User: A glutamate on one helix of my target, an ArsC family reductase, meets an arginine, a threonine and a tyrosine from a nanobody's CDR3 loop.

Target: MLTIYGIPNCDTCRKARKWLEQNSVQHQFHDVRVDGLDIETLTRWADRSDWKELLNTRSLTWRKIPQADREDIAMGSAISLMLMQPTLIKRPILECEEFIAIGFTPEQYEKLIG

Starting nanobody: QVQLVESGGGLVQAGDSLRLACAASGITFTDYQMGWFRQAPGKEREYIARISEDGSITYYADSVKGRYTISRDNAKNTAYLQMNSLKPEDTANYYCAAIRRLTFGGNTIYPYYWGQGTQVTVSS

In silico complex, binder last:
Amino acid sequence: MLTIYGIPNCDTCRKARKWLEQNSVQHQFHDVRVDGLDIETLTRWADRSDWKELLNTRSLTWRKIPQADREDIAMGSAISLMLMQPTLIKRPILECEEFIAIGFTPEQYEKLIG
Amino acid sequence: QVQLVESGGGLVQAGDSLRLACAASGITFTDYQMGWFRQAPGKEREYIARISEDGSITYYADSVKGRYTISRDNAKNTAYLQMNSLKPEDTANYYCAAIRRLTFGGNTIYPYYWGQGTQVTVSS
């Protein structure tokens, strides 16, 4: 089962969902704020990719975190921060058994699905 | 075509050790991270360990940390999983994976290629 995780009003998430719909790709949408996000899911994403790549360090949410809490950050503390503030997670995340994808461009999705 | 063949599984007693091997063909092995996963009957596939392309960085699931060691021999196109202090809870079909990290305009994908698995059974 192919799942796209994100936020409905995020421009990049809307573009990704539109691409999947236009290409007739069956998928489920998971709203990380409304439907929630648990530690097991974030841990799986980190294990299948890289927890450093999951972090949206360009976000205002990231910049508001004190530098002392951002220095020497480890996987466990990064996962805790992302659980508490899901806007710290790059979006969308597209996942199935055969891949995990962080972010969206048409070229990226075409390589995985096309 | 990517082919991954796991070996080294078997029946052992609790407390024993086993070494699994995953022989890869059809790829440039050093372009791929290697990983080990396991699946017990009726359960989802569980991550165990991953090793970087050049072998310099390793990652472990908490459930096996301190007991398992992942390694690779890039001259032999083979990844290994050394499993020590085995418990009945470690009984599962063990799969290796080859993972190619690719980037597109700053975005990242991780395609996974799976082996067929090797059974490990740990009796009490």

How should I read swaps in this binder?

Model: Every structure and outcome here is computed, and none is measured. Each candidate is compared with the template, the best design so far. Numbering is sequential along each chain, not by an antibody scheme.

User: Does aspartate in place of Gly106, in CDR3, make the binder stick better?

Model: No, predicted binding is far worse. The glycine has no stable target contact, and the candidate cannot be placed reliably, so contacts don't explain the drop.

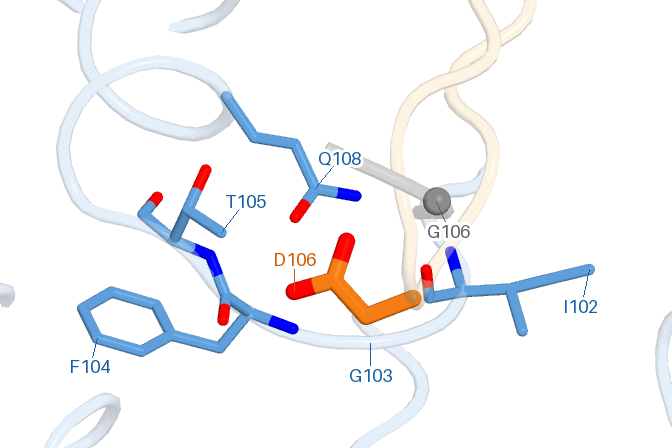
Aspartate in place of Gly106, overlaid on the template's pose near target Gly103 and Phe104, with the old residue gray, the new orange and the target blue. Here and below, any dashes link polar atoms that lie close in one sampled model; the discussion ignores those that don't recur across predictions.

User: Imagine glycine in place of Asn107 and asparagine in place of Tyr110, both in CDR3. How does affinity compare?

Model: It is predicted to be far lower, with no dependable pose. In the template, Asn107 hydrogen-bonds to the backbone of target Phe104, while Tyr110 rests against target Ser49, Glu53 and Ile100 and hydrogen-bonds to that glutamate. Losing either side chain could be responsible.

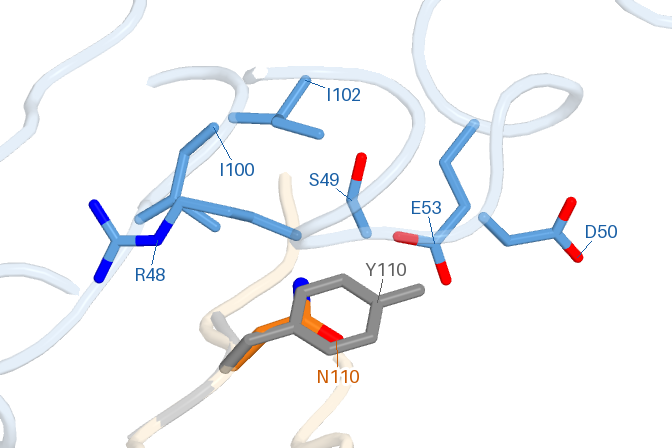
Asparagine in place of Tyr110, beside target Ser49, Glu53 and Ile100.

User: What do isoleucine in place of Thr28 and arginine in place of Pro111 do to affinity?

Model: They raise predicted affinity, and this candidate becomes the template. Position 28, in CDR1, has no lasting contact either way. In CDR3, the proline only grazes the target, whereas arginine lies against target Leu112 and hydrogen-bonds to the backbone of target Lys111. A positive side chain suits the exposed carbonyls at a helix end, so arginine is the likelier contributor, though neither swap is tested alone.

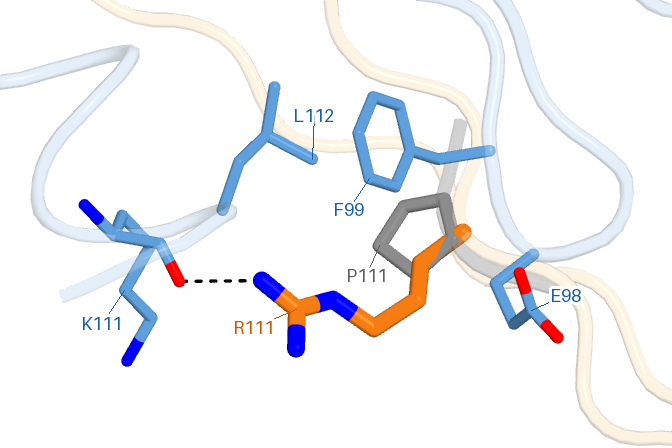
Arginine in place of Pro111, beside target Lys111 and Leu112.

User: Is valine in place of Tyr110, with asparagine in place of Tyr112, harmful or helpful?

Model: Very harmful, the prediction suggests, and no reliable pose emerges. These CDR3 tyrosines pair backbone to backbone with target Ile100 and Glu98, respectively. Their rings probably support that pairing by covering the neighboring surface.

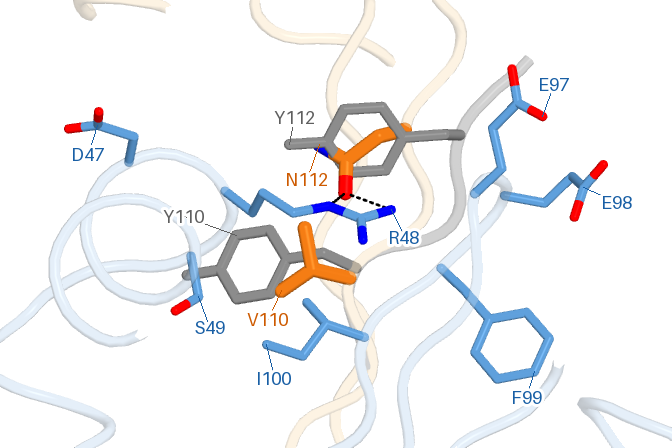
Valine in place of Tyr110 and asparagine in place of Tyr112, near target Arg48, Glu98 and Ile100.

User: Say whether histidine in place of Arg101, in CDR3, raises binding.

Model: It doesn't; modelled binding is about flat, and the template keeps arginine. A salt bridge to target Glu53 becomes a hydrogen bond, so a polar partner seems sufficient.

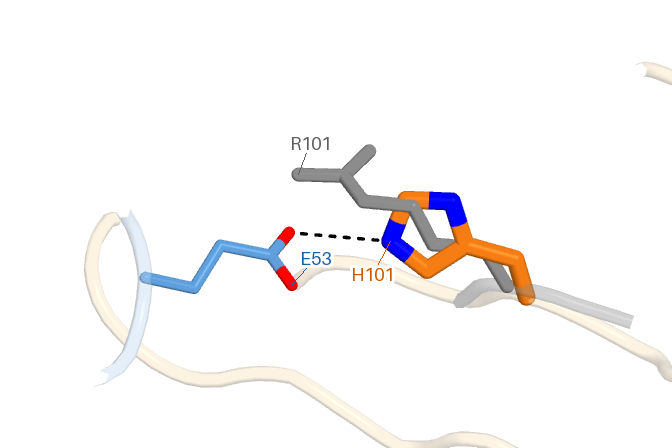
Histidine in place of Arg101, beside target Glu53.

User: Is binding diminished with tyrosine in place of Asn107 and methionine in place of Arg111?

Model: Yes, predicted binding is diminished. Tyrosine lies against target Ile102, Gly103 and Thr105, and methionine still touches target Leu112, but the hydrogen bonds to the backbones of target Phe104 and Lys111 disappear. Packing apparently fails to make up for them.

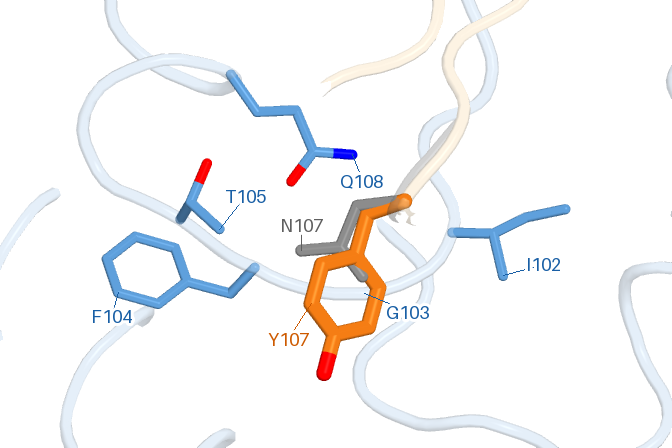
Tyrosine in place of Asn107, near target Ile102, Gly103 and Thr105.

User: Does the binder hold better with arginine in place of Thr108 and histidine in place of Tyr110?

Model: No, computed binding is worse. The new CDR3 arginine forms a salt bridge with target Glu53, but binder Arg101 loses its own. Histidine keeps the hydrogen bond to that glutamate without tyrosine's packing against it. The pair may simply trade one bridge for another while covering less surface.

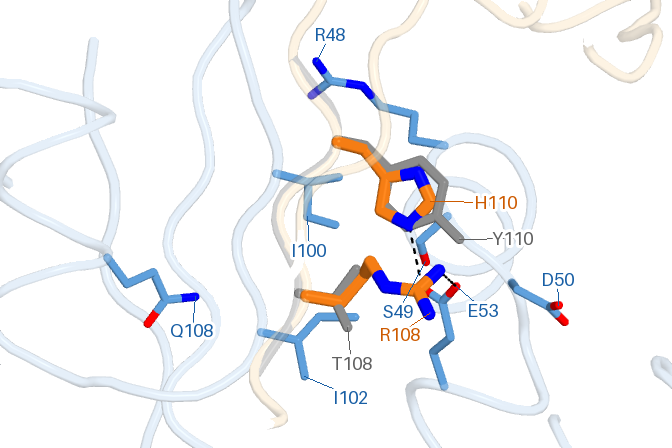
Arginine in place of Thr108 and histidine in place of Tyr110, near target Glu53, Ile100 and Ile102.

User: Suppose the only swap is isoleucine in place of the binder's Phe104. How does affinity compare?

Model: Expected affinity is comparable, and phenylalanine stays. Both CDR3 side chains lean on the target helix at Glu107, Gln108 and Lys111, so an aromatic ring seems optional. Binder Leu102 loses its contact and binder Asn107 its hydrogen bond, with little net effect.

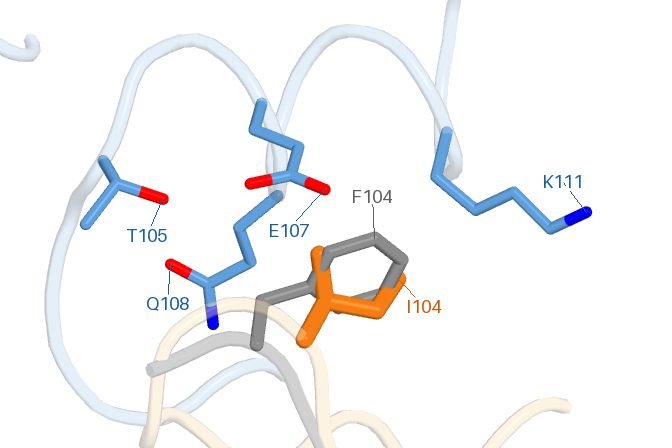
Isoleucine in place of binder Phe104, beside target Glu107, Gln108 and Lys111.

User: What does aspartate in place of Gly106 do to the current template's affinity?

Model: It raises predicted affinity and is carried forward. Where glycine has no stable contact, aspartate forms a salt bridge with target Arg58, and its backbone hydrogen-bonds to target Lys90. An acid plausibly suits these basic loop residues. The same swap fares far worse without binder Ile28 and Arg111, so background appears to matter, though the contacts don't show why.

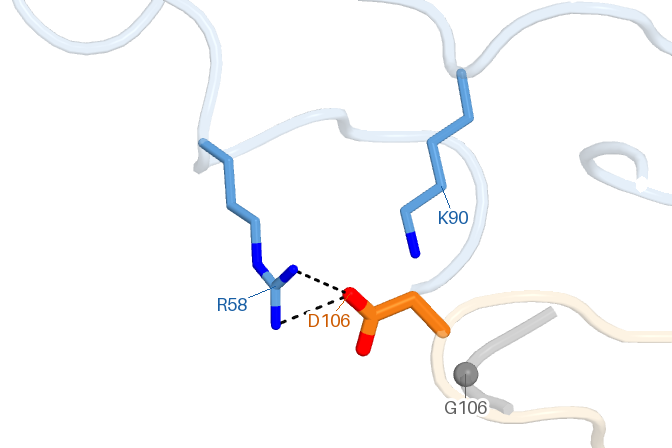
Aspartate in place of Gly106, beside target Arg58 and Lys90.

User: Is tryptophan in place of Tyr112 harmful or helpful?

Model: Harmful, by the prediction. Tryptophan keeps the hydrogen bonds to the backbones of target Arg48 and Glu98 but no longer packs against the latter. Framework Trp114 also loses its bond to the backbone of target Glu97. The larger ring may fit less neatly.

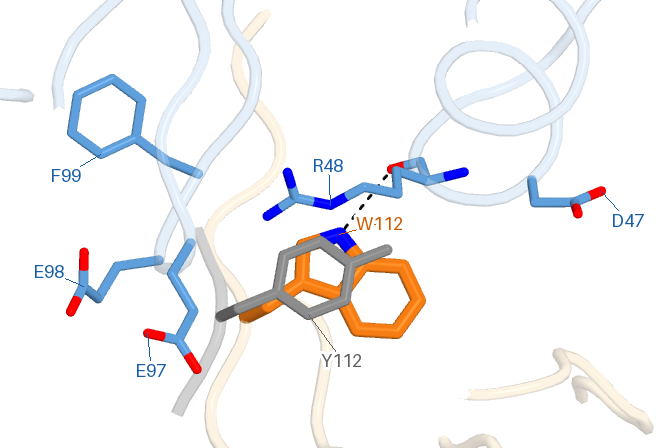
Tryptophan in place of Tyr112, near target Arg48, Glu97 and Glu98.

User: Say whether valine in place of Asn107, with tyrosine in place of Arg111, raises binding.

Model: It doesn't; it lowers modelled binding. Valine adds contact with target Phe104 and Thr105, but tyrosine lacks arginine's hydrogen bonds to the backbones of target Lys111 and Leu112. Binder Leu102 and Phe104 also lose contacts along that helix, so a looser hold there may be the cause.

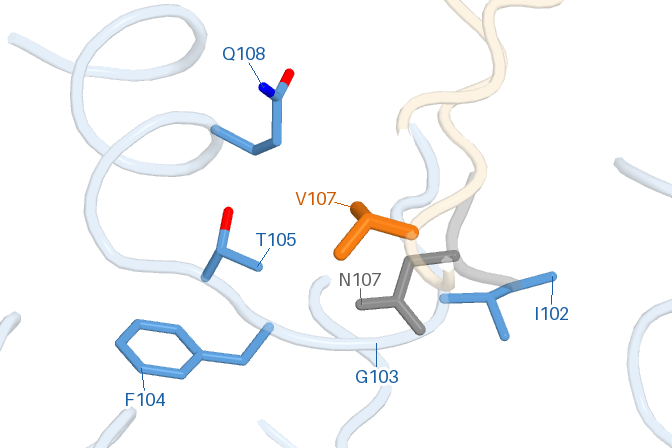
Valine in place of Asn107, near target Gly103, Phe104, Thr105 and Gln108.

User: Is binding diminished with leucine in place of binder Phe104 and phenylalanine in place of Tyr110?

Model: Yes, greatly, in the prediction. Leucine touches target Gln108 but misses Glu107 and Lys111 on the same helix. Lacking the hydroxyl, binder Phe110 neither hydrogen-bonds to target Glu53 nor lies against it. Both losses could matter, and their shares can't be separated.

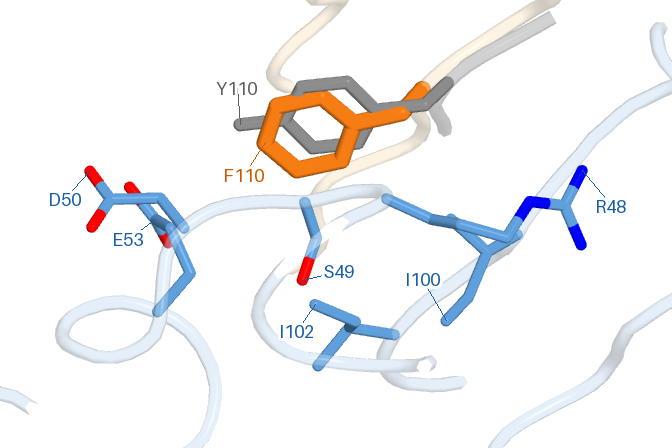
Phenylalanine in place of Tyr110, beside target Ser49, Glu53 and Ile100.

User: Does leucine in place of Asp106 make the binder stick better?

Model: No, predicted binding stays roughly where it is, and aspartate remains. Leucine gives up the salt bridge to target Arg58 and the bond to target Lys90, but nestles against the arginine. Reaching that residue may count for more than matching its charge.

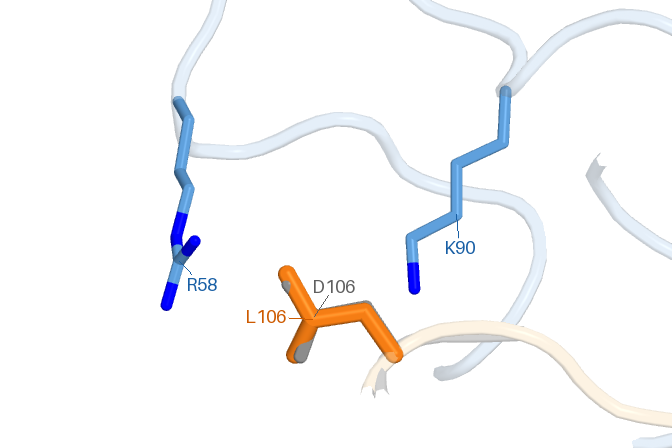
Leucine in place of Asp106, beside target Arg58 and Lys90.

User: Picture the template with aspartate in place of Tyr112. How does affinity compare?

Model: Computed affinity is far lower. Aspartate gains a salt bridge to target Arg48 but loses the bond to its backbone, along with the ring's packing against target Arg48 and Glu98. Binder Arg111 and Trp114 shed contacts too, and framework Glu44 comes near the like-charged target Glu40. A charge pair seems a poor substitute for a fitted ring.

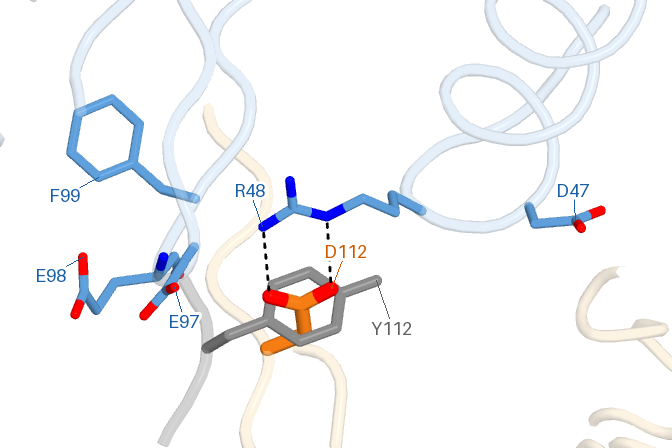
Aspartate in place of Tyr112, near target Arg48, Glu97 and Glu98.

User: What do threonine in place of Ile109 and proline in place of Tyr110 do to affinity?

Model: They sharply lower predicted affinity, leaving no trustworthy pose. In the template's CDR3, Ile109 sits against target Gln108 and Leu112, and threonine offers less nonpolar surface. Proline lacks both the aromatic ring and the backbone NH, so it probably disrupts pairing with target Ile100.

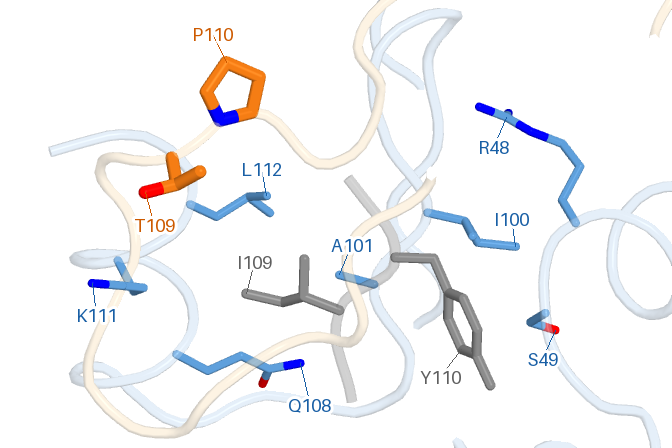
Threonine in place of Ile109 and proline in place of Tyr110, overlaid on the template's pose near target Ile100, Gln108 and Leu112.

User: Is glycine in place of binder Phe104, with tyrosine in place of Arg111, harmful or helpful?

Model: Very harmful, as modelled. Glycine only brushes target Gln108, and tyrosine lies against target Glu98 and Phe99 instead of bonding to the helix end. Binder Leu102 also loses target Lys111. Together the swaps appear to release much of that helix.

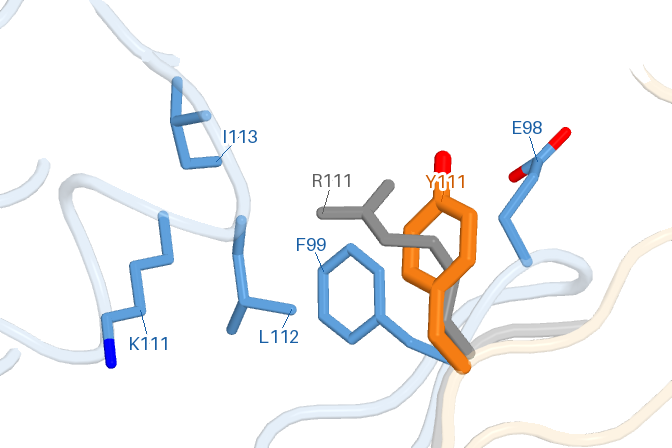
Tyrosine in place of Arg111, near target Glu98, Phe99, Lys111 and Leu112.

User: Say whether lysine in place of Arg50, in CDR2, raises binding.

Model: It doesn't; predicted binding is about level, and arginine stays. Both hydrogen-bond to the backbones of target Asp47 and Ser49, so either long, positive donor seems to serve.

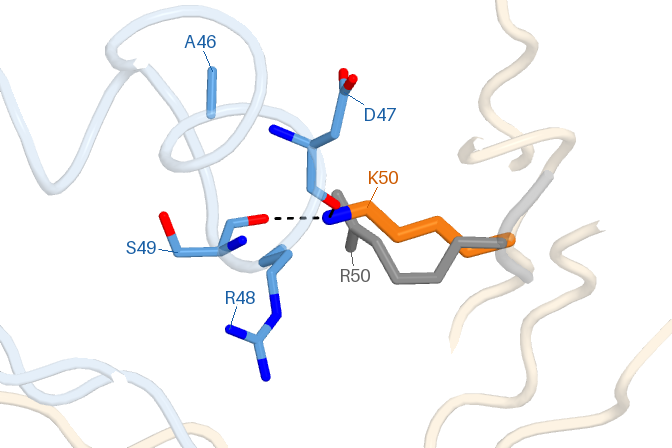
Lysine in place of Arg50, beside target Asp47 and Ser49.

User: Which design is best overall, and what does this target want?

Model: The best carries isoleucine in place of Thr28, aspartate in place of Gly106 and arginine in place of Pro111. It is predicted to bind far better than the start, with a confidently modelled interface.

Final nanobody: QVQLVESGGGLVQAGDSLRLACAASGIIFTDYQMGWFRQAPGKEREYIARISEDGSITYYADSVKGRYTISRDNAKNTAYLQMNSLKPEDTANYYCAAIRRLTFGDNTIYRYYWGQGTQVTVSS

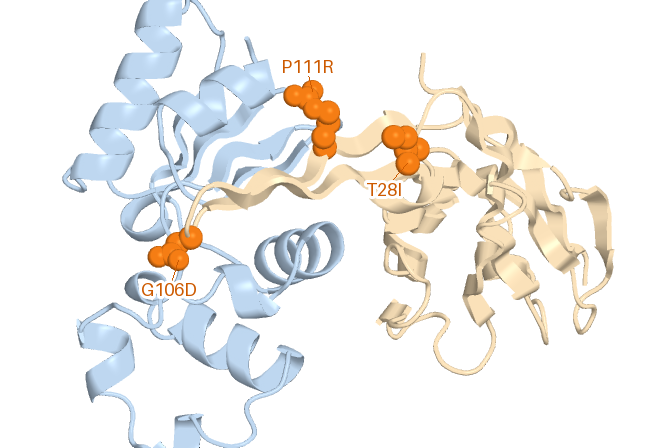
The final complex, with the target pale blue, the binder pale orange and binder Ile28, Asp106 and Arg111 as orange spheres.

The predictions favor a CDR3 whose backbone at 108, 110 and 112 pairs with target Ile102, Ile100 and Glu98. Tyrosine is preferred at binder 112, over both tryptophan and aspartate. It also seems preferred at 110, where it engages target Glu53, although every swap there comes with another.

Along the target helix, they favor bulky nonpolar side chains at binder 104 and 109, and arginine at 111 to bond with the helix end, again largely on evidence from paired swaps. With Ile28 and Arg111 present, binder 106 does well with aspartate or leucine reaching target Arg58. Binder 50 accepts arginine or lysine, and 101 arginine or histidine.

They argue against replacing either tyrosine, putting proline in the paired stretch, or giving up contacts on the helix for packing elsewhere.